Client: A tryptophan on a beta strand marks this site on the gamma-butyrobetaine hydroxylase-like N-terminal domain-containing protein from Nitrospirota.

The target: MAEIVLEPKDMSWIDKGVLGIEWNDGHRGVYPVRYLRQQCPCAACVDEWTGERRLKADEVPLLIMLQDIESVGRYALQFKWSDGHDTGIYSYQLLRRLCQCDLCQPIKPTQPRSRKLL

My starting 75-residue minibinder: SLKMSREEMLEWFLDMLREVYEENGGKVDIEEVFRNAARVFGLSPEQVEEMRRRYRQQGSSYEAVANIIREIYRQ

Backbone model:
């Protein structure tokens, strides 16, 4: 079991529209930004009582961009989105669970393919 | 720091737009495209209308739309 308080050591762009977070547990988290927007935890996007997602995946613009990231205390990030949405506060625990790297998501969910060419 | 210059944002927006064209068989919701561009780049209503005008003249291909956005952005 990890004994440390989870927090980011570094953040960088891995590729266009893909946020990278290096965690202090040594894991390199991978976050397609449209996926992050689809997973916004705020009350407009998730019913606080049932936990059901109010925001449908296809309601997020295909051309969504992450415009800014701010720390909230020592436990979360607030993302500011190009669709004007900024109410999502993503705890570090949530972000760690949302990692889309090959190790965290061995069977990738359905999403648009990146433009990887050989 | 994760700050992107305006030119880097333009490049990423156009790269994402290209992917949308490719995944949708060359068909896009052009009003959605222009609305997103307006939000990302802070475009005025006049600039959005000019993008529509050029779109009607130049057609719907990725290259035409990308050039329209690029030209309006650099004004």
């Amino acid at each position: 079991m990890a004994e440390i308080v989870l927090e980011p050591k570094d953040m960088s762009w891995i590729d266009k529209g893909v946020l990278g977070i290096e965690w202090n547990d040594g894991h390199r988290g991978v976050y397609p930004v449209r996926y992050l927007r689809q997973q916004c935890p705020c009350a407009a996007c998730v019913d606080e009582w049932t936990g059901e997602r109010r925001l449908k995946a296809d309601e997020v613009p295909l051309l969504i961009m992450l415009q800014d990231i701010e720390s909230v205390g020592r436990y979360a990030l607030q993302f500011k989105w190009s669709d004007g949405h900024d109410t999502g506060i993503y705890s570090y625990q949530l972000l760690r669970r949302l990692c889309q790297c090959d190790l965290c998501q061995p069977i990738k969910p359905t999403q648009p393919r990146s433009r990887k060419l050989l | 720091s994760l700050k992107m210059s305006r030119e880097e944002m333009l490049e990423w927006f156009l790269d994402m737009l290209r992917e949308v064209y490719e995944e949708n068989g060359g068909k896009v919701d052009i009003e959605e495209v222009f609305r997103n561009a307006a939000r990302v780049f802070g475009l005025s209503p006049e600039q959005v209308e000019e993008m529509r005008r050029r779109y009607r003249q130049q057609g719907s291909s990725y290259e035409a739309v990308a050039n329209i956005i690029r030209e309006i952005y650099r004004q």

How do they meet?

Consultant: Every structure and binding effect here is predicted rather than measured. Binder Leu2, Met4 and Trp12 gather around that tryptophan, target Trp13, while binder Phe13 and Met16 cover target loop residues Leu63 and Met65. Each mutant is compared with the parent sequence, meaning the best design so far.

Client: What happens with Leu2Asn, Glu19Ile and Val20Tyr?

Consultant: This mutant underperforms badly in silico. Leu2 lies along target Met11, Ser12 and Trp13, Val20 meets target Leu62 and Leu63, and Glu19 is peripheral. The mutant has no reliable placement, so lost hydrophobic contact and crowding by tyrosine are only possibilities.

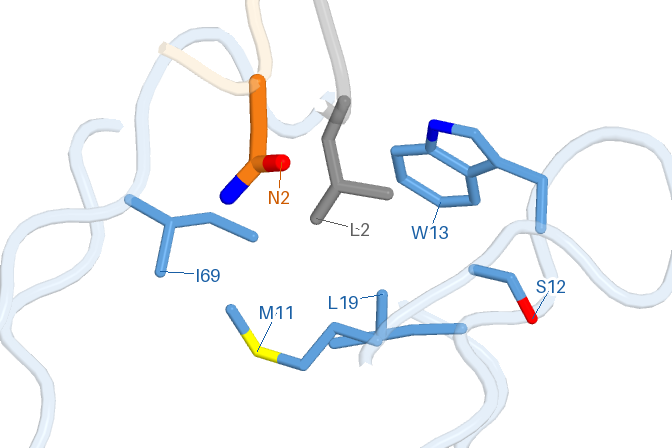
Leu2Asn near target Met11, Trp13 and Ile69, with the old side chain gray, the new one orange and target residues blue. Here and below, any dashes link polar atoms that lie close in one sampled model; the text goes by what most predictions agree on, which may be fewer bonds.

Client: And Met16Ile, Leu17Ile and Arg39Asn?

Consultant: The calculation disfavors them. In the parent sequence, Met16 and Leu17 touch target Leu63, and Arg39 hydrogen-bonds to the backbone of target Asp83. Beta-branched isoleucines may suit the first helix poorly, but the new contacts are too uncertain to tell.

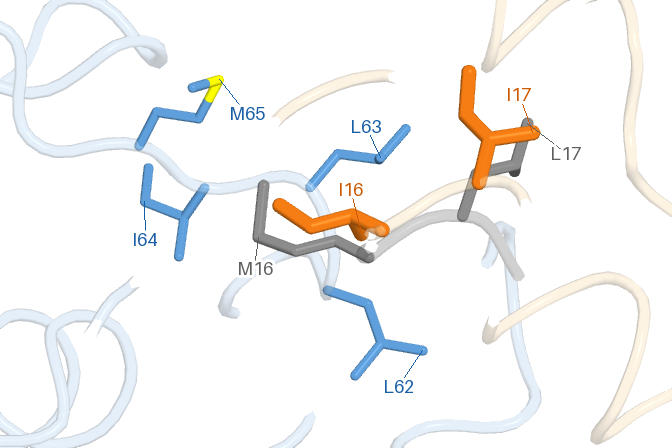
Met16Ile and Leu17Ile beside target Leu62 through Met65.

Client: What about Phe13Ala with Glu19Asp?

Consultant: That is expected to be a weaker binder. Alanine removes the ring covering target Leu63 and Met65, while Glu19 only grazes target Ser114 and Arg115. The ring seems the likelier loss, though no dependable bound structure emerges.

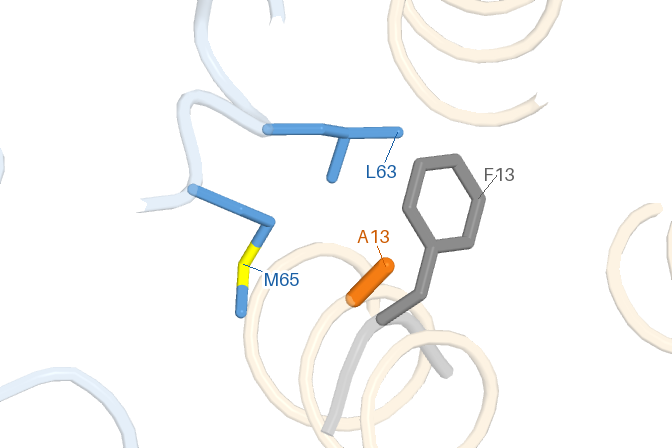
Phe13Ala with target Leu63 and Met65.

Client: How do Arg18Glu and Glu23Asn fare?

Consultant: They come out about level in silico. Glu23 merely brushes target Arg113, and neither Arg18 nor either replacement keeps a lasting contact, which probably explains it. The parent sequence stays.

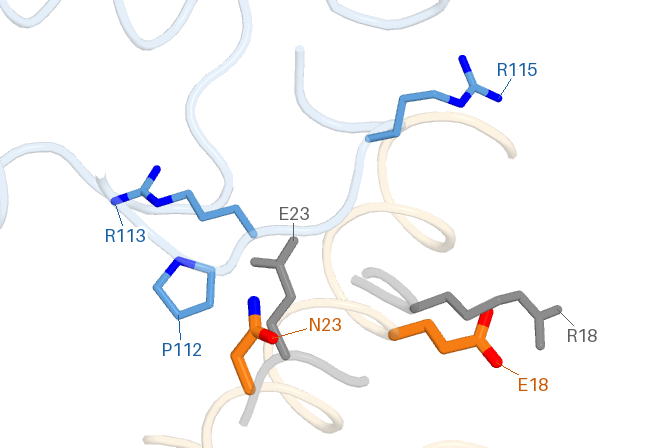
Arg18Glu and Glu23Asn with target Pro112, Arg113 and Arg115.

Client: What of Trp12Met and Arg39Asp?

Consultant: This mutant outperforms by a wide margin in silico and becomes the parent sequence. Met12 keeps tryptophan's contacts with target Trp13 and Met65 but releases Lys16 and Gly17. Asp39 gives up the bond to target Asp83. Meanwhile, the binder's second helix gains hydrogen bonds: Glu32 and Asn36 to the target backbone at Leu62 and Leu63, respectively, and the Val40 backbone to target Gln67. Smaller side chains may let that helix settle, but neither mutation can take the credit alone.

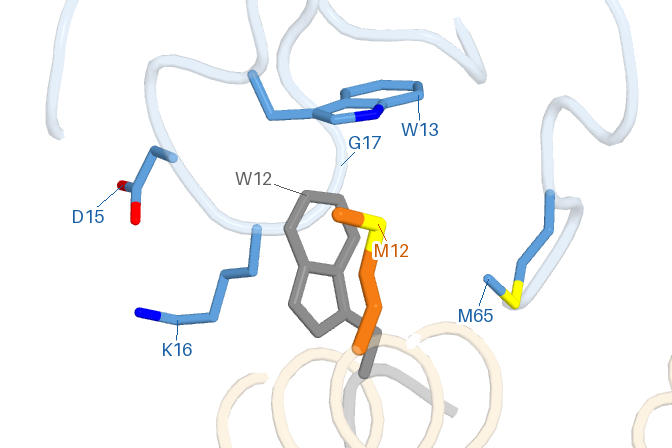
Trp12Met among target Trp13, Lys16, Gly17 and Met65.

Client: From there, Leu2Pro, Glu19Gly and Asn36Gln?

Consultant: They underperform in silico. Pro2 gains a backbone hydrogen bond to target Trp13, and Gln36 retains the bond to target Leu63. However, position 19 loses target Lys16, binder Met16 leaves target Met65, and binder Glu32 loses its bond. Glycine may loosen the first helix, or the longer glutamine may displace the second.

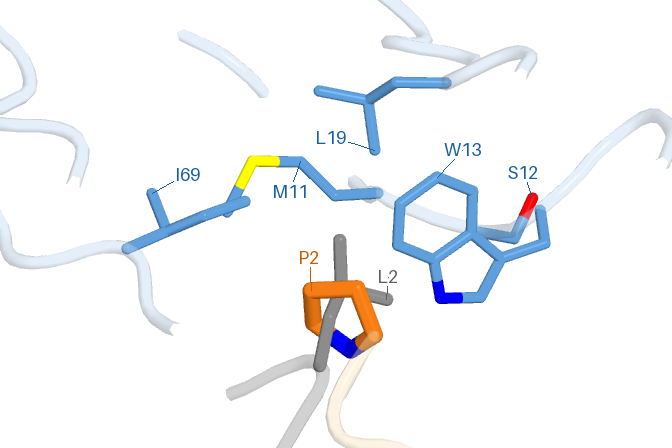
Leu2Pro beside target Met11, Trp13 and Ile69.

Client: How about Phe13Leu, Asp15Thr and Glu32Tyr?

Consultant: A much weaker binder is expected. The original residues all engage the target: Phe13 at Leu63 and Met65, Asp15 at Lys16, and Glu32 at the Leu62 backbone. Losing the ring or either carboxylate could matter, but the mutant cannot be positioned with confidence.

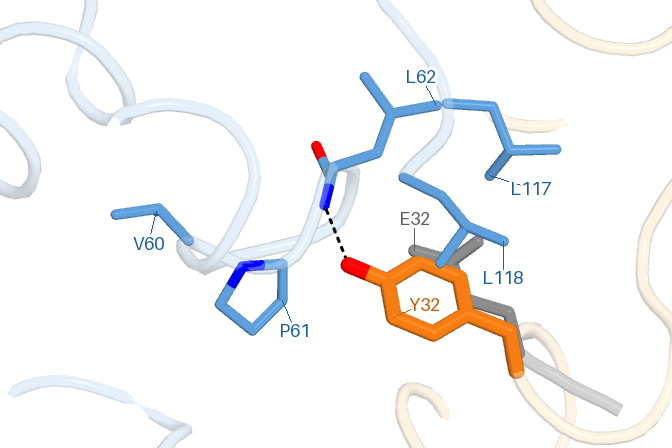
Glu32Tyr near target Pro61, Leu62 and Leu117.

Client: And Leu2Pro with Lys27Arg?

Consultant: The calculation is essentially indifferent, so neither is kept. Pro2 again makes the backbone bond to target Trp13, and loop position 27 stays off the interface. Proline looks tolerated, which suggests Glu19Gly or Asn36Gln lies behind the earlier setback.

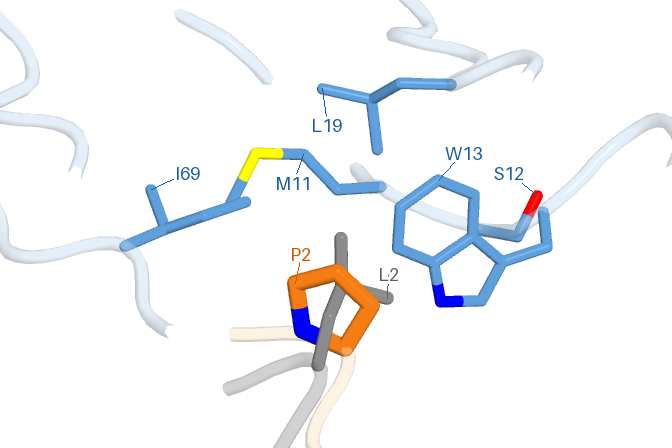
Leu2Pro with target Met11, Ser12 and Trp13.

Client: What do Leu2Phe, Met12Asn and Glu19Trp do?

Consultant: They are strongly disfavored by the calculation. Phe2 keeps leucine's partners and adds target Trp13, but Asn12 abandons target Trp13 and Met65 for Lys16. Trp19 finds no stable partner, and binder Lys3 loses its salt bridge to target Asp68. A short polar amide plausibly cannot replace methionine between hydrophobic neighbors.

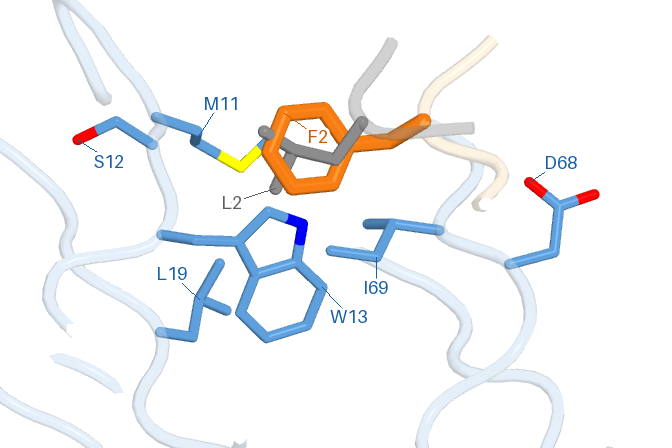
Leu2Phe near target Met11, Trp13, Asp68 and Ile69.

Client: And Leu2Asn, Met16Gln and Glu19Gln?

Consultant: In silico, this mutant underperforms severely. Asn2 only skims the target strands, and Gln16 touches target Gly17 instead of Lys16, Leu63 and Met65. Gln19 disengages, and the binder's Lys3 salt bridge breaks again. Polar replacements probably leave the hydrophobic surface poorly covered.

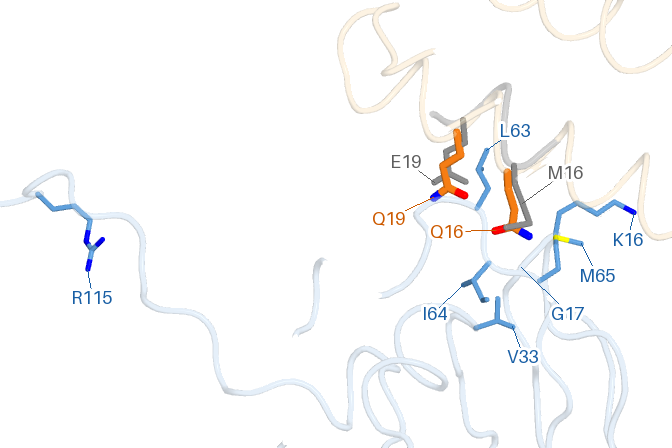
Met16Gln and Glu19Gln with target Lys16, Gly17, Leu63 and Met65.

Client: In the second helix, what about Asn36Gly and Asp39Thr?

Consultant: That pair is expected to make a far weaker binder. Asn36 both rests against target Leu63 and hydrogen-bonds to its backbone; glycine does neither and may destabilize the helix. Position 39 remains marginal near target Ser82, so I suspect the glycine.

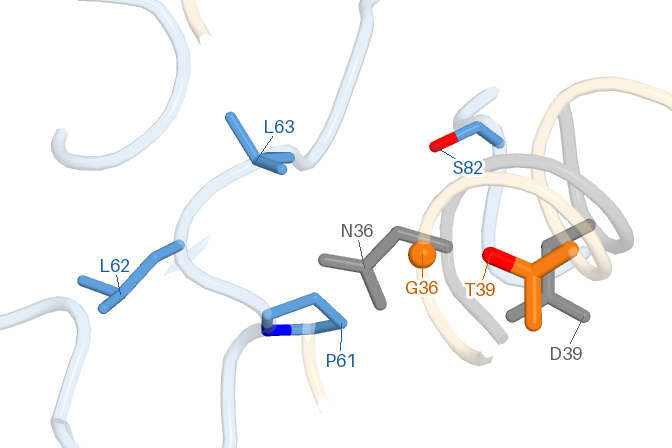
Asn36Gly and Asp39Thr beside target Leu62, Leu63 and Ser82.

Client: What comes of Leu2Pro, Asn24Leu and Val40Ala?

Consultant: The calculation favors them, and all three enter the parent sequence. Pro2 brings its backbone bond to target Trp13, and Leu24 reaches target Leu118 where asparagine has no steady partner. Ala40 loses target Met65 but preserves the backbone bond to target Gln67. Since proline looks neutral alongside Lys27Arg, the gain may come from position 24 or 40.

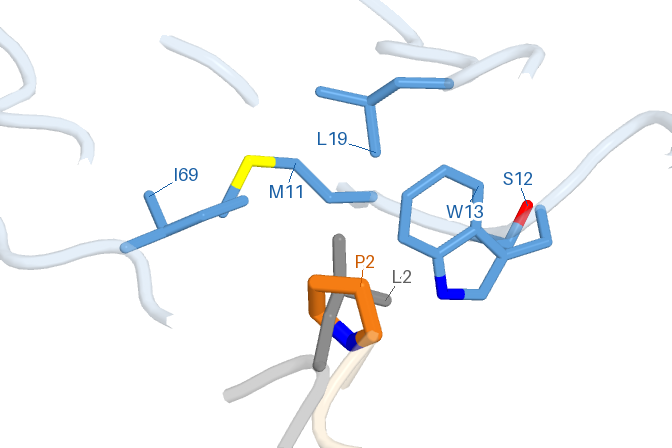
Leu2Pro near target Met11, Trp13 and Leu19.

Client: And Glu7Asp, Asp15Ala and Leu24Tyr?

Consultant: This mutant is expected to be a stronger binder and takes over as the parent sequence. Tyr24 lies against target Arg115 instead of Leu118, and aromatic rings pair well with arginine's flat, charged end. That is a plausible but unisolated cause: binder Ala15 still touches target Lys16, and position 7 remains uninvolved.

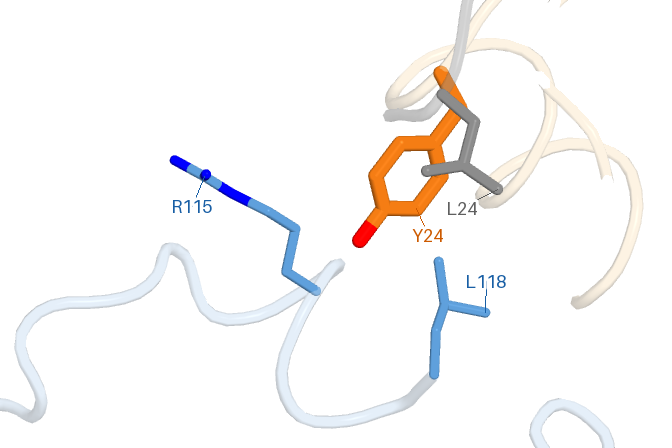
Leu24Tyr with target Arg115 and Leu118.

Client: How do Ser1Leu, Met4Val and Met16Leu compare?

Consultant: They underperform sharply in silico. Position 1 stays peripheral and Val4 still meets target Trp13, but Leu16 loses target Lys16 and Leu63. Binder Pro2 also parts from target Trp13, backbone bond included. Branched leucine may lack methionine's reach, although the other mutations could be disturbing the N-terminal loop.

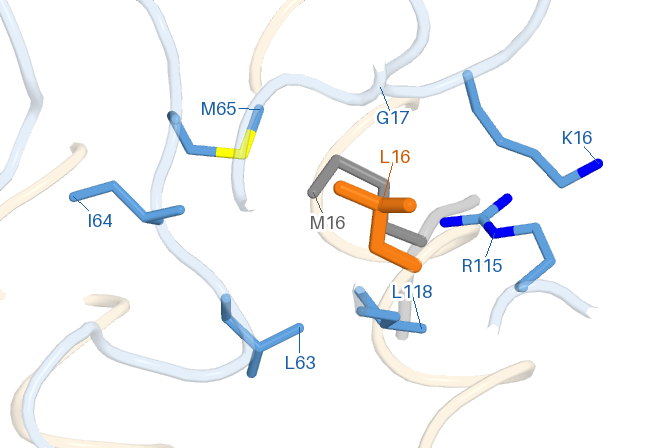
Met16Leu among target Lys16, Gly17, Leu63 and Met65.

Client: What about Glu23Trp, Tyr24Val and Asp39His?

Consultant: These are disfavored by the calculation. Trp23 leans on target Pro112 and Arg115 but sacrifices glutamate's salt bridge to that arginine. Val24 falls out of contact, His39 stays marginal, and binder Glu32 loses its bond to target Leu62. Bulk apparently does not make up for those losses.

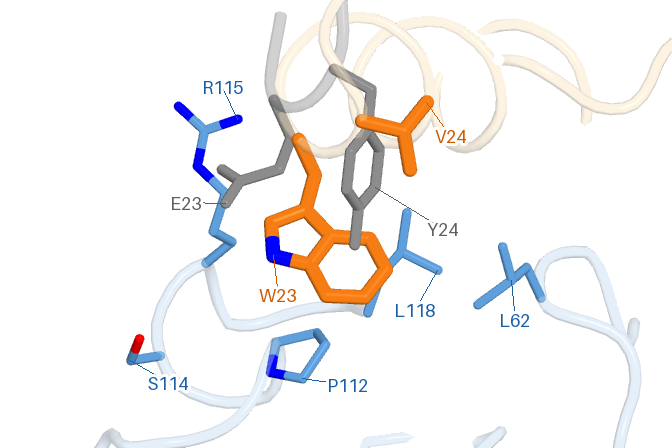
Glu23Trp and Tyr24Val near target Pro112, Arg115 and Leu118.

Client: And Met4His, Glu23Ser and Asp39Ile?

Consultant: The expectation is a much weaker binder. Histidine replaces a hydrophobic partner of target Trp13, serine cannot form the salt bridge to target Arg115, and Asp39 has little contact to lose. Without a trustworthy bound arrangement, the cause stays uncertain.

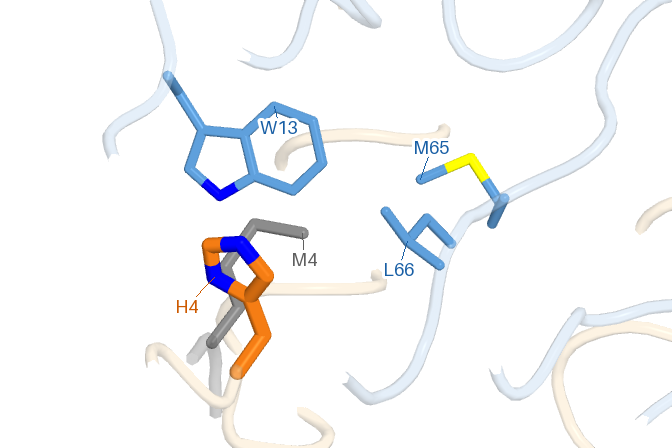
Met4His beside target Trp13, Met65 and Leu66.

Client: Which design is best overall?

Consultant: The one carrying Leu2Pro, Glu7Asp, Trp12Met, Asp15Ala, Asn24Tyr, Arg39Asp and Val40Ala. It far outperforms the start in silico, with a confidently predicted interface.

Its sequence: SPKMSRDEMLEMFLAMLREVYEEYGGKVDIEEVFRNAADAFGLSPEQVEEMRRRYRQQGSSYEAVANIIREIYRQ

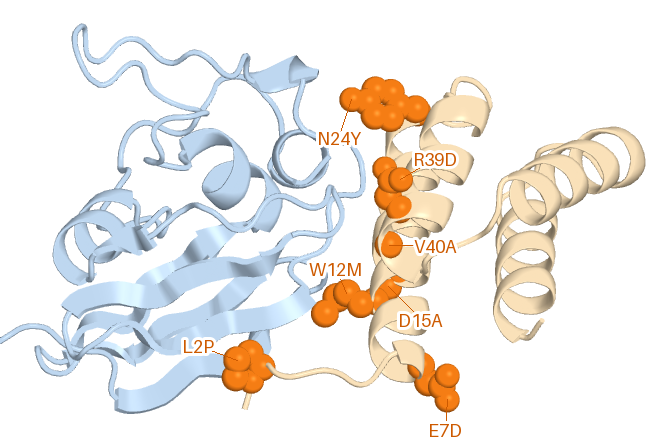
The whole final complex, target pale blue and binder pale orange, with side chains that differ from the start as orange spheres.

Client: So what does this target want from a binder?

Consultant: The predictions favor hydrophobic cover over target Trp13, Leu63 and Met65, supplied by flexible methionines at binder positions 4, 12 and 16 and the Phe13 ring. Proline or leucine suits position 2.

Around that core, they favor hydrogen bonds from binder Glu32 and Asn36 to the target backbone at Leu62 and Leu63, and from the backbone of a small residue at 40 to target Gln67. Binder Lys3 complements target Asp68, while an acid at 23 and tyrosine at 24 engage target Arg115.

Because the mutations come in groups, individual preferences remain inferences. The calculations argue against polar amides at 2, 12 or 16, branching at 16, shrinking Phe13, glycine at 19 or 36, and removing the partners of target Arg115.